# Loops, Charge and a Small Hydrophobic Patch: Redesigning a Minibinder Against a DUF7683 Domain

The target is a DUF7683 domain-containing protein, a family named for having no assigned function.

Target sequence: MKYIIEVFEKESELVVFEVNLPEGSDSQLAQIMGWSVPQRGDEGYDLTTSQAAAIEALAGKQFYDSNHVFQLTCNVD

The binder is a 75-residue minibinder.

Starting design: MKIIKEVEIKNWKVVLVEIILKDYDGEPYKSYKIHVFLDGIKIGMRPDIYVSDLDFDEVLEEFERIKNKVEKLAQ

In silico complex, binder last:
Amino acid sequence: MKYIIEVFEKESELVVFEVNLPEGSDSQLAQIMGWSVPQRGDEGYDLTTSQAAAIEALAGKQFYDSNHVFQLTCNVD
Amino acid sequence: MKIIKEVEIKNWKVVLVEIILKDYDGEPYKSYKIHVFLDGIKIGMRPDIYVSDLDFDEVLEEFERIKNKVEKLAQ
Repeated sequence: MKYIIEVFEKESELVVFEVNLPEGSDSQLAQIMGWSVPQRGDEGYDLTTSQAAAIEALAGKQFYDSNHVFQLTCNVD
Repeated sequence: MKIIKEVEIKNWKVVLVEIILKDYDGEPYKSYKIHVFLDGIKIGMRPDIYVSDLDFDEVLEEFERIKNKVEKLAQ
């Protein structure tokens, strides 16, 4: 499973940036997102501020700002 | 992958595709994606809800919403 953070411009809704998350992030993301079932590879989740902060720590990269919309996407490899 | 709907708006194109994924039991199921192209280059656009969690009527509504957004961007 590939996990990608997609960053959207609010008005146009176009993707302006992506963050690839580390391989093997499944259990950490399940805790952050509150998932009780495995992801299928077609899901997308709008991130809260606290979820974004936890994912920044996981990725080792700061990306959050209040001027964009952030989604965690689940993708099949 | 199967193209379900396709619309061209000037140099933009919006495509609804059907894909086959597997659930956690390994059973195949149909899922959908909406792709947006500008000058033949695929770009990303945010859905209000990810289309994987919608029934087909809701997927068609999301396609129309995205098409309308692209129409505004193409002006």

The target site mixes charge with grease. E13, D42, E43 and D46 are acidic, R40 is basic, and F8, L14, V15, V37, P38, V69 and V76 offer apolar surface. The starting binder meets it mostly through strands 2 and 3 and the loops after them, with a helix reaching E13. Every structure and every outcome here comes from computation; nothing has been measured at the bench.

The starting design is the first incumbent. Each mutant is compared with the incumbent of the moment and replaces it only if it is predicted to bind better.

## P to V at position 47, Y to F at position 50, S to T at position 52

All three mutations fall in the binder's loops. P47 only grazes the target's Q71, Y50 lies against the target's G44, and S52 hydrogen-bonds through its side chain to the backbone of D42. The triple mutant is a poorer predicted binder, so the starting design remains the incumbent. The model finds no placement it trusts for the mutant, so there are no new contacts to read, and nothing shows which mutation is responsible.

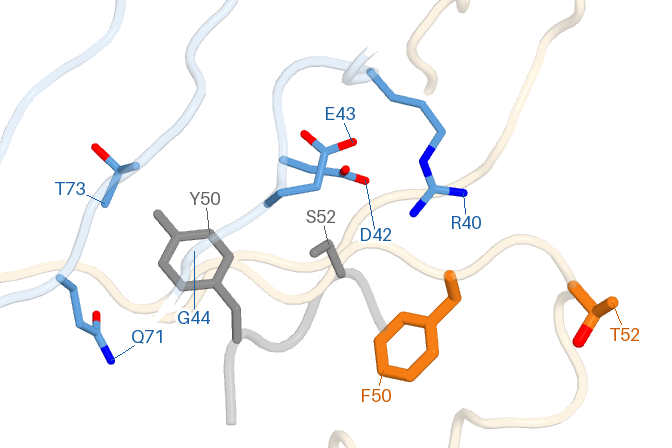
Y50F and S52T (orange) replace the old side chains (gray) near target residues R40, D42, E43, G44, Q71 and T73 (blue), with the mutant laid onto the earlier design's pose. Only one of the repeated predictions is pictured each time, with dashes for its possible hydrogen bonds; only those that persist from model to model count as bonds in the text.

## M to H at position 45, R to M at position 46, D to E at position 53

M45 covers the target's E13 and L14. Its neighbor R46 rests on F8 and V69, pairs backbone to backbone with E13, and forms a salt bridge with the target's D46. D53 forms another with R40. This mutant is expected to reduce affinity greatly, and the incumbent stays. Its pose is unresolved. One likely contributor is methionine at position 46, which has no charge to offer D46.

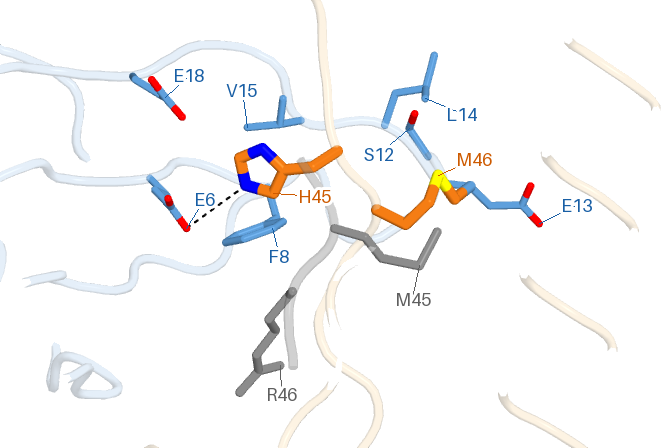
M45H and R46M beside target residues E6, F8, S12, E13, L14, V15 and E18.

## R to Y at position 46, P to L at position 47, S to N at position 52

The same R46 contacts are at stake, along with P47's light touch on Q71 and S52's hydrogen bond to the D42 backbone. The modelled interaction gets weaker, and the incumbent is kept. Again the model settles on no reliable arrangement. Tyrosine is large enough to cover apolar surface but lacks arginine's positive charge, which probably matters beside E13 and D46. The other two mutations may contribute as well.

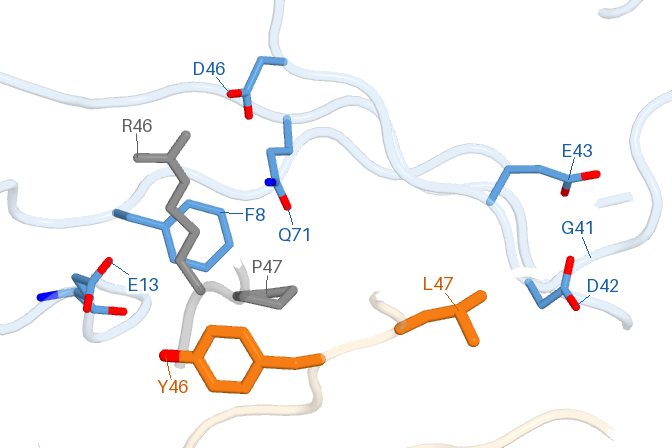
R46Y and P47L near target residues F8, E13, G41, D42, E43, D46 and Q71, with the mutant laid onto the earlier design's pose.

## M to I at position 45, Y to F at position 50, K to R at position 69

M45 still covers E13 and L14, and Y50 still lies on the target's G44. On the helix, K69 forms a salt bridge with E13 and hydrogen-bonds to the backbone of E11. This mutant is a better predicted binder and becomes the new incumbent. I45 now concentrates on L14, F50 spreads across G44, Y45 and Q71, and R69 keeps the salt bridge. R46 also leans on E13, and the binder's D48 no longer crowds that like-charged residue, though R65 loses its salt bridge there. F50's wider apolar contact plausibly helps, but the three mutations cannot be separated.

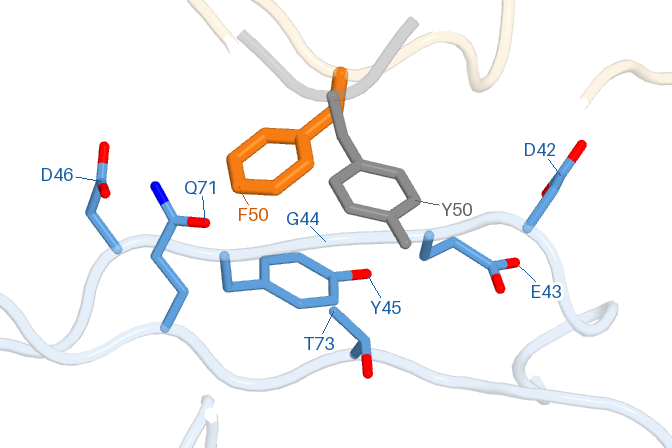
Y50F with target residues D42, E43, G44, Y45, D46, Q71 and T73.

## L to E at position 21, S to N at position 31, F to V at position 50

In the incumbent, L21 packs against G41, D42 and V76 of the target, S31 hydrogen-bonds to D42, and F50 holds its new contacts with G44, Y45 and Q71. The combination is a far poorer predicted binder, and the incumbent stands. No dependable pose emerges. Glutamate at position 21 would bring a negative charge toward D42, a likely source of repulsion, while valine gives up the aromatic ring at position 50.

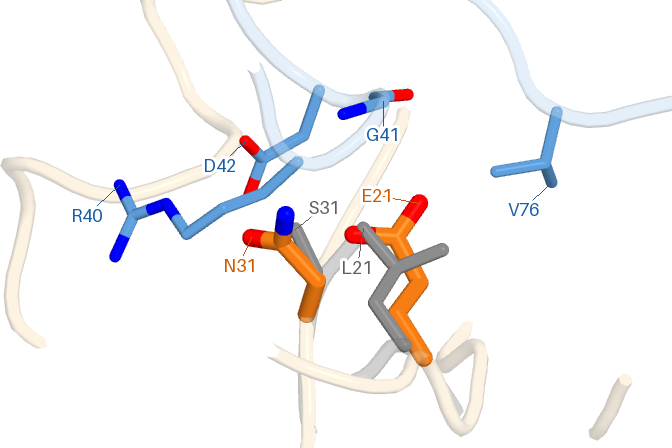
L21E and S31N facing target residues R40, G41, D42 and V76, with the mutant laid onto the earlier design's pose.

## K to N at position 33, I to W at position 45, R to Y at position 46

K33, on strand 3, just reaches the target's N75. I45 sits on L14, and R46 contacts F8, E13 and V69 while keeping its backbone pairing with E13. Predicted affinity drops sharply, leaving the incumbent in place. The mutant's contacts cannot be resolved. Losing arginine's charge beside E13 is a reasonable suspect, and tryptophan is much bulkier than the isoleucine it replaces.

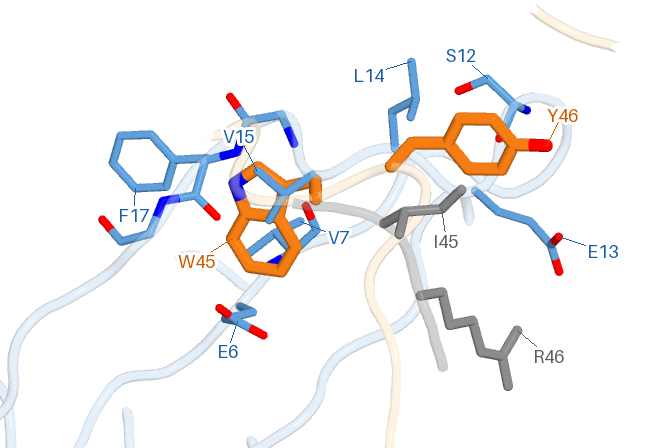
I45W and R46Y near target residues E6, V7, S12, E13, L14, V15, V16, F17 and E18, with the mutant laid onto the earlier design's pose.

## G to E at position 44, I to F at position 45, F to N at position 50

The binder's G44 pairs backbone to backbone with the target's V15, next to I45 on L14. F50 covers G44, Y45 and Q71 of the target. Together these mutations are expected to reduce affinity severely, and the incumbent is unchanged. The model offers no firm placement. Asparagine is smaller and more polar than phenylalanine, so it probably fills the position 50 contact poorly; the shares of the other two are unknown.

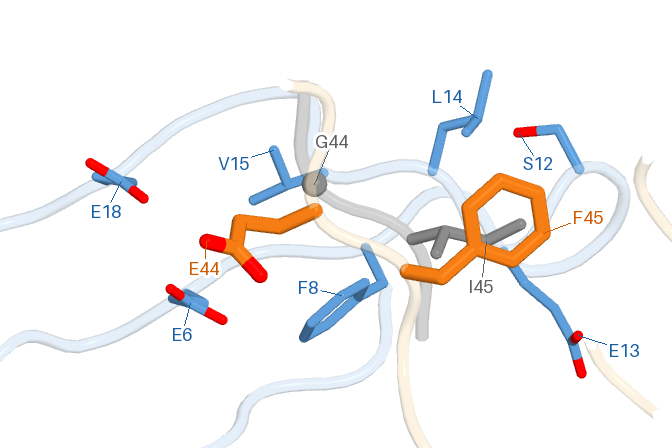
G44E and I45F by target residues E6, F8, S12, E13, L14 and V15, with E18 also drawn.

## P to V at position 47

This mutation stands alone, at a residue that barely meets Q71. The modelled interaction is essentially unchanged, and the incumbent is retained. V47 gains a hydrogen bond from its own backbone to Q71. Elsewhere, D23 forms a salt bridge with R40, R46 forms one with E13, and R69 presses on E13, while L21 loses touch with V76. More contacts bring no predicted gain here, and the contacts do not say why.

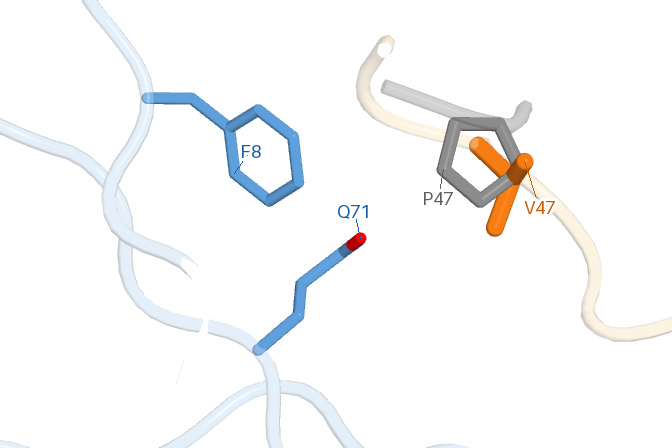
P47V beside target residues F8 and Q71.

## L to Y at position 21

L21 packs on G41, D42 and V76, and this mutation too is tested by itself. Tyrosine makes a poorer predicted binder, so leucine stays in the incumbent. Y21 touches the same three residues, Y29 and R69 gain packing on D42 and E13, and the binder's D48 comes close to the like-charged E13. That last change may cost something, but the contacts do not clearly account for the loss.

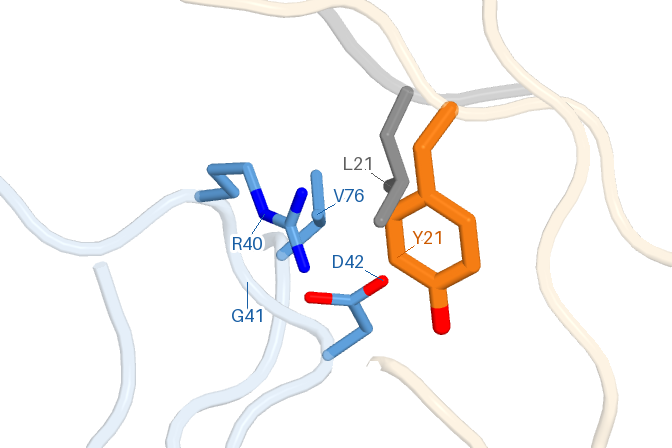
L21Y against target residues R40, G41, D42 and V76.

## I to T at position 43

I43, in the loop ahead of G44, has only a faint contact with L14. On its own, this mutation is expected to enhance affinity, and the mutant becomes the incumbent. T43 itself does little, brushing V15 instead. The new contacts lie elsewhere: K33 hydrogen-bonds to N75, P47 packs on Q71, and L73 on the helix reaches L14. The benefit therefore looks indirect, perhaps through a small shift in how the binder sits.

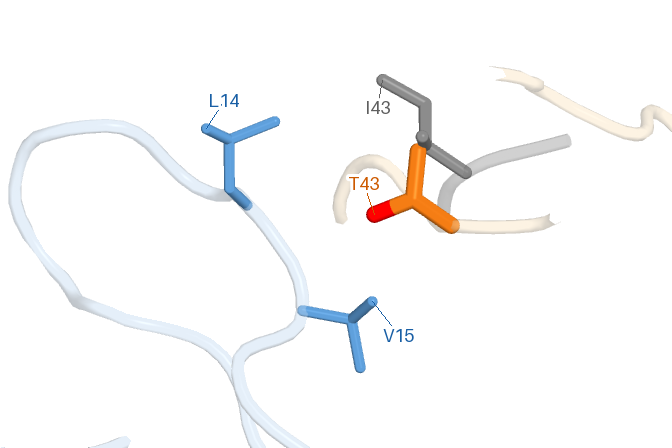
I43T near target residues L14 and V15.

## K to D at position 33, R to Q at position 46, L to V at position 73

K33 now hydrogen-bonds to N75, and L73 packs on L14. R46 contacts F8, E13 and V69, with its salt bridge to the target's D46 modelled once more. The triple mutant is a much poorer predicted binder, and the incumbent holds. Its pose is too uncertain to interpret. Glutamine is polar but uncharged, so it cannot replace arginine's attraction to the acidic residues, a probable part of the loss.

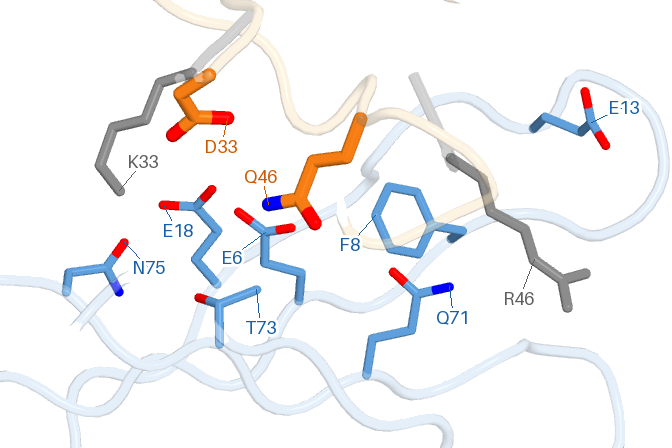
K33D and R46Q near target residues E6, F8, E13, E18, Q71, T73 and N75, with the mutant laid onto the earlier design's pose.

## L to I at position 21, K to A at position 33, P to T at position 47

These mutations touch L21's packing on G41, D42 and V76, K33's hydrogen bond to N75, and P47's contact with Q71. The modelled interaction becomes far weaker, and the incumbent remains. With no trustworthy pose, the cause stays open. Alanine cannot reproduce lysine's side-chain hydrogen bond, but that alone hardly explains so large a drop.

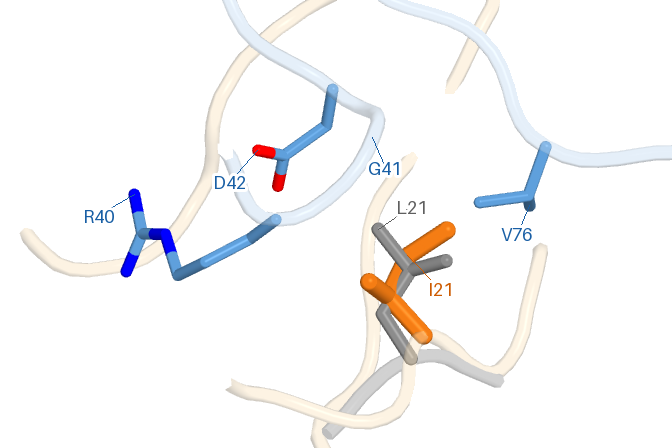
L21I facing target residues R40, G41, D42 and V76, with the mutant laid onto the earlier design's pose.

## L to Y at position 21, R to Y at position 46, L to I at position 73

Here L21's packing, R46's charged and apolar contacts, and L73's hold on L14 all change at once. Affinity is predicted to fall steeply, so the incumbent is kept. The model again commits to no arrangement. Tyrosine at position 21 was unfavorable alone in an earlier background, and the missing positive charge at position 46 is likely to add to the damage.

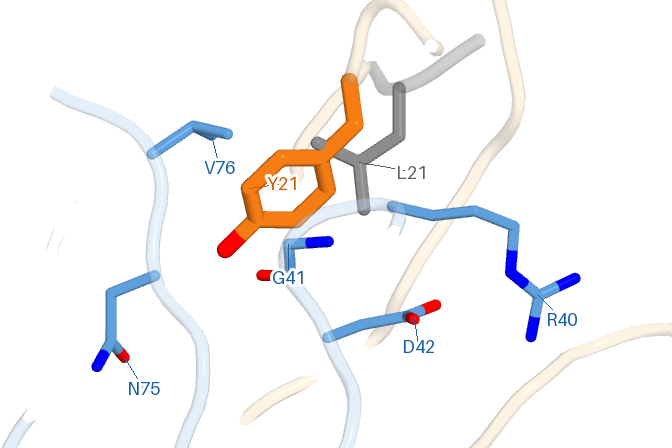
L21Y with target residues R40, G41, D42, N75 and V76, with the mutant laid onto the earlier design's pose.

## W to F at position 12, Y to W at position 24, S to L at position 52

W12 packs on L14. Y24 lies against V37, P38 and R40 and hydrogen-bonds to the P38 backbone, while S52 packs on D42. This mutant is a poorer predicted binder and is not carried forward. W24 preserves all of Y24's contacts and L52 still meets D42, but F12 loses its steady contact and F50 loses Y45. I45 and L73 gain E13 and S12. Phenylalanine's smaller ring may explain the loss at position 12, though not necessarily the whole result.

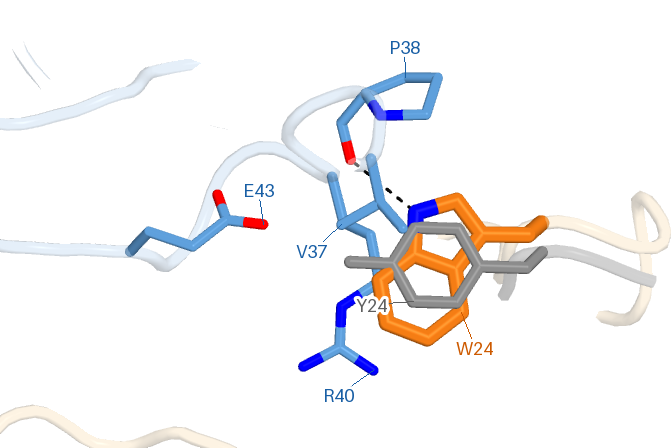
Y24W against target residues V37, P38, R40 and E43.

## I to K at position 49, S to T at position 52, D to T at position 55

Neither I49 nor D55 has a lasting contact with the target; S52 packs on D42. The mutant is expected to enhance affinity and takes over as the incumbent. T52 packs on D42 and E43 and hydrogen-bonds to both backbones and to the D42 side chain. K49 and T55 remain clear of the target, while D23 gains a salt bridge with R40. Threonine keeps serine's hydroxyl and adds a methyl group, which plausibly suits this spot, but the other mutations may also matter.

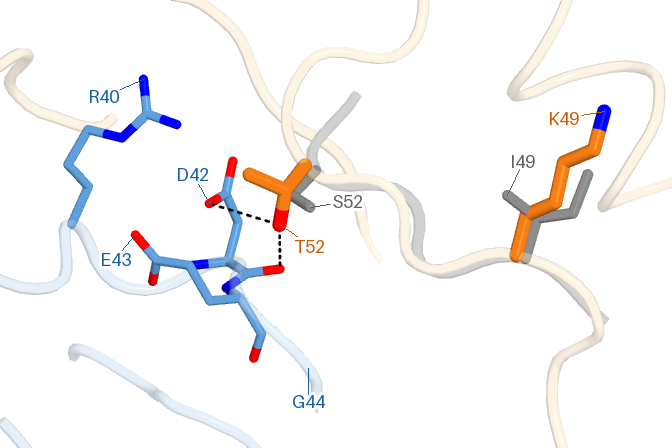
I49K and S52T near target residues R40, D42, E43 and G44.

## D to N at position 23, S to Y at position 31, F to T at position 50

D23 holds its salt bridge with R40, S31 hydrogen-bonds to D42, and F50 covers G44, Y45 and Q71. The mutant is a far poorer predicted binder, so the incumbent survives. Its contacts cannot be assigned with confidence. Asparagine lacks the charge that attracts R40, and threonine lacks phenylalanine's ring; either could contribute.

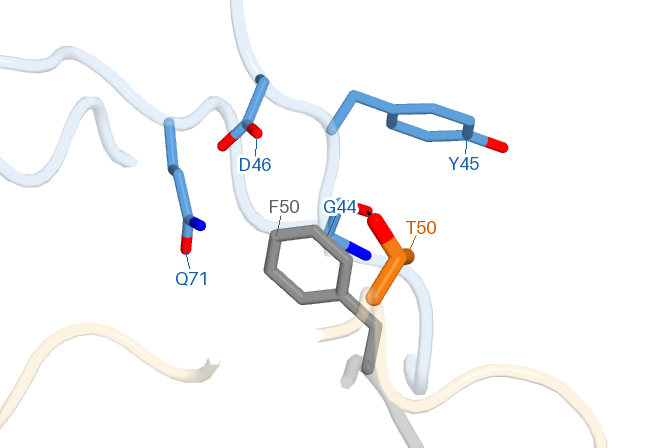
F50T beside target residues G44, Y45, D46 and Q71.

## The overall best design

The last incumbent, carrying I49K, S52T and D55T on top of the earlier accepted mutations, is the best of the run. It is a far better predicted binder than the starting design, and its interface is modelled with confidence.

Final design: MKIIKEVEIKNWKVVLVEIILKDYDGEPYKSYKIHVFLDGIKTGIRPDKFVTDLTFDEVLEEFERIKNRVEKLAQ

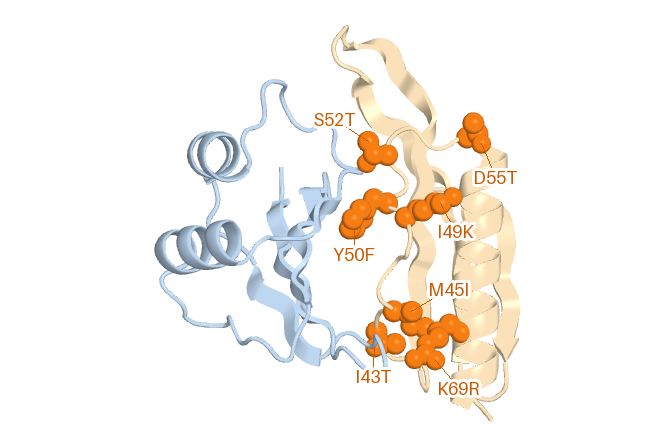
The whole final complex, with the target in pale blue, the binder in pale orange, and side chains that differ from the start as orange spheres.

## What this target wants from a binder

The predictions favor arginine at position 46, where it meets both apolar surface and acidic residues. Tyrosine, methionine and glutamine all appear there only in weaker mutants, though always with other mutations. Phenylalanine suits position 50; valine, asparagine and threonine each accompany large losses.

Leucine is favored at position 21, with the clearest evidence against tyrosine, which was tested alone. Isoleucine at position 45 and leucine at position 73 supply modest apolar contacts with L14, and bulkier aromatics at 45 appear only in a failing combination. Threonine at position 43 is the one gain isolated to a single mutation, despite its slight contact.

Around D42, small hydroxyl side chains look best: serine at position 31 and, more tentatively, threonine at 52, which appears in both a stronger and a weaker mutant. Aspartates at 23 and 53 suit R40, and a basic residue at 69 suits E13. Position 47 tolerates valine in place of proline without predicted benefit.

What to avoid is new negative charge facing D42 or E13, loss of the positive charge at position 46, and loss of the aromatic ring at 50. Most of these warnings come from combined mutations, so they are best treated as strong hints and tested one at a time.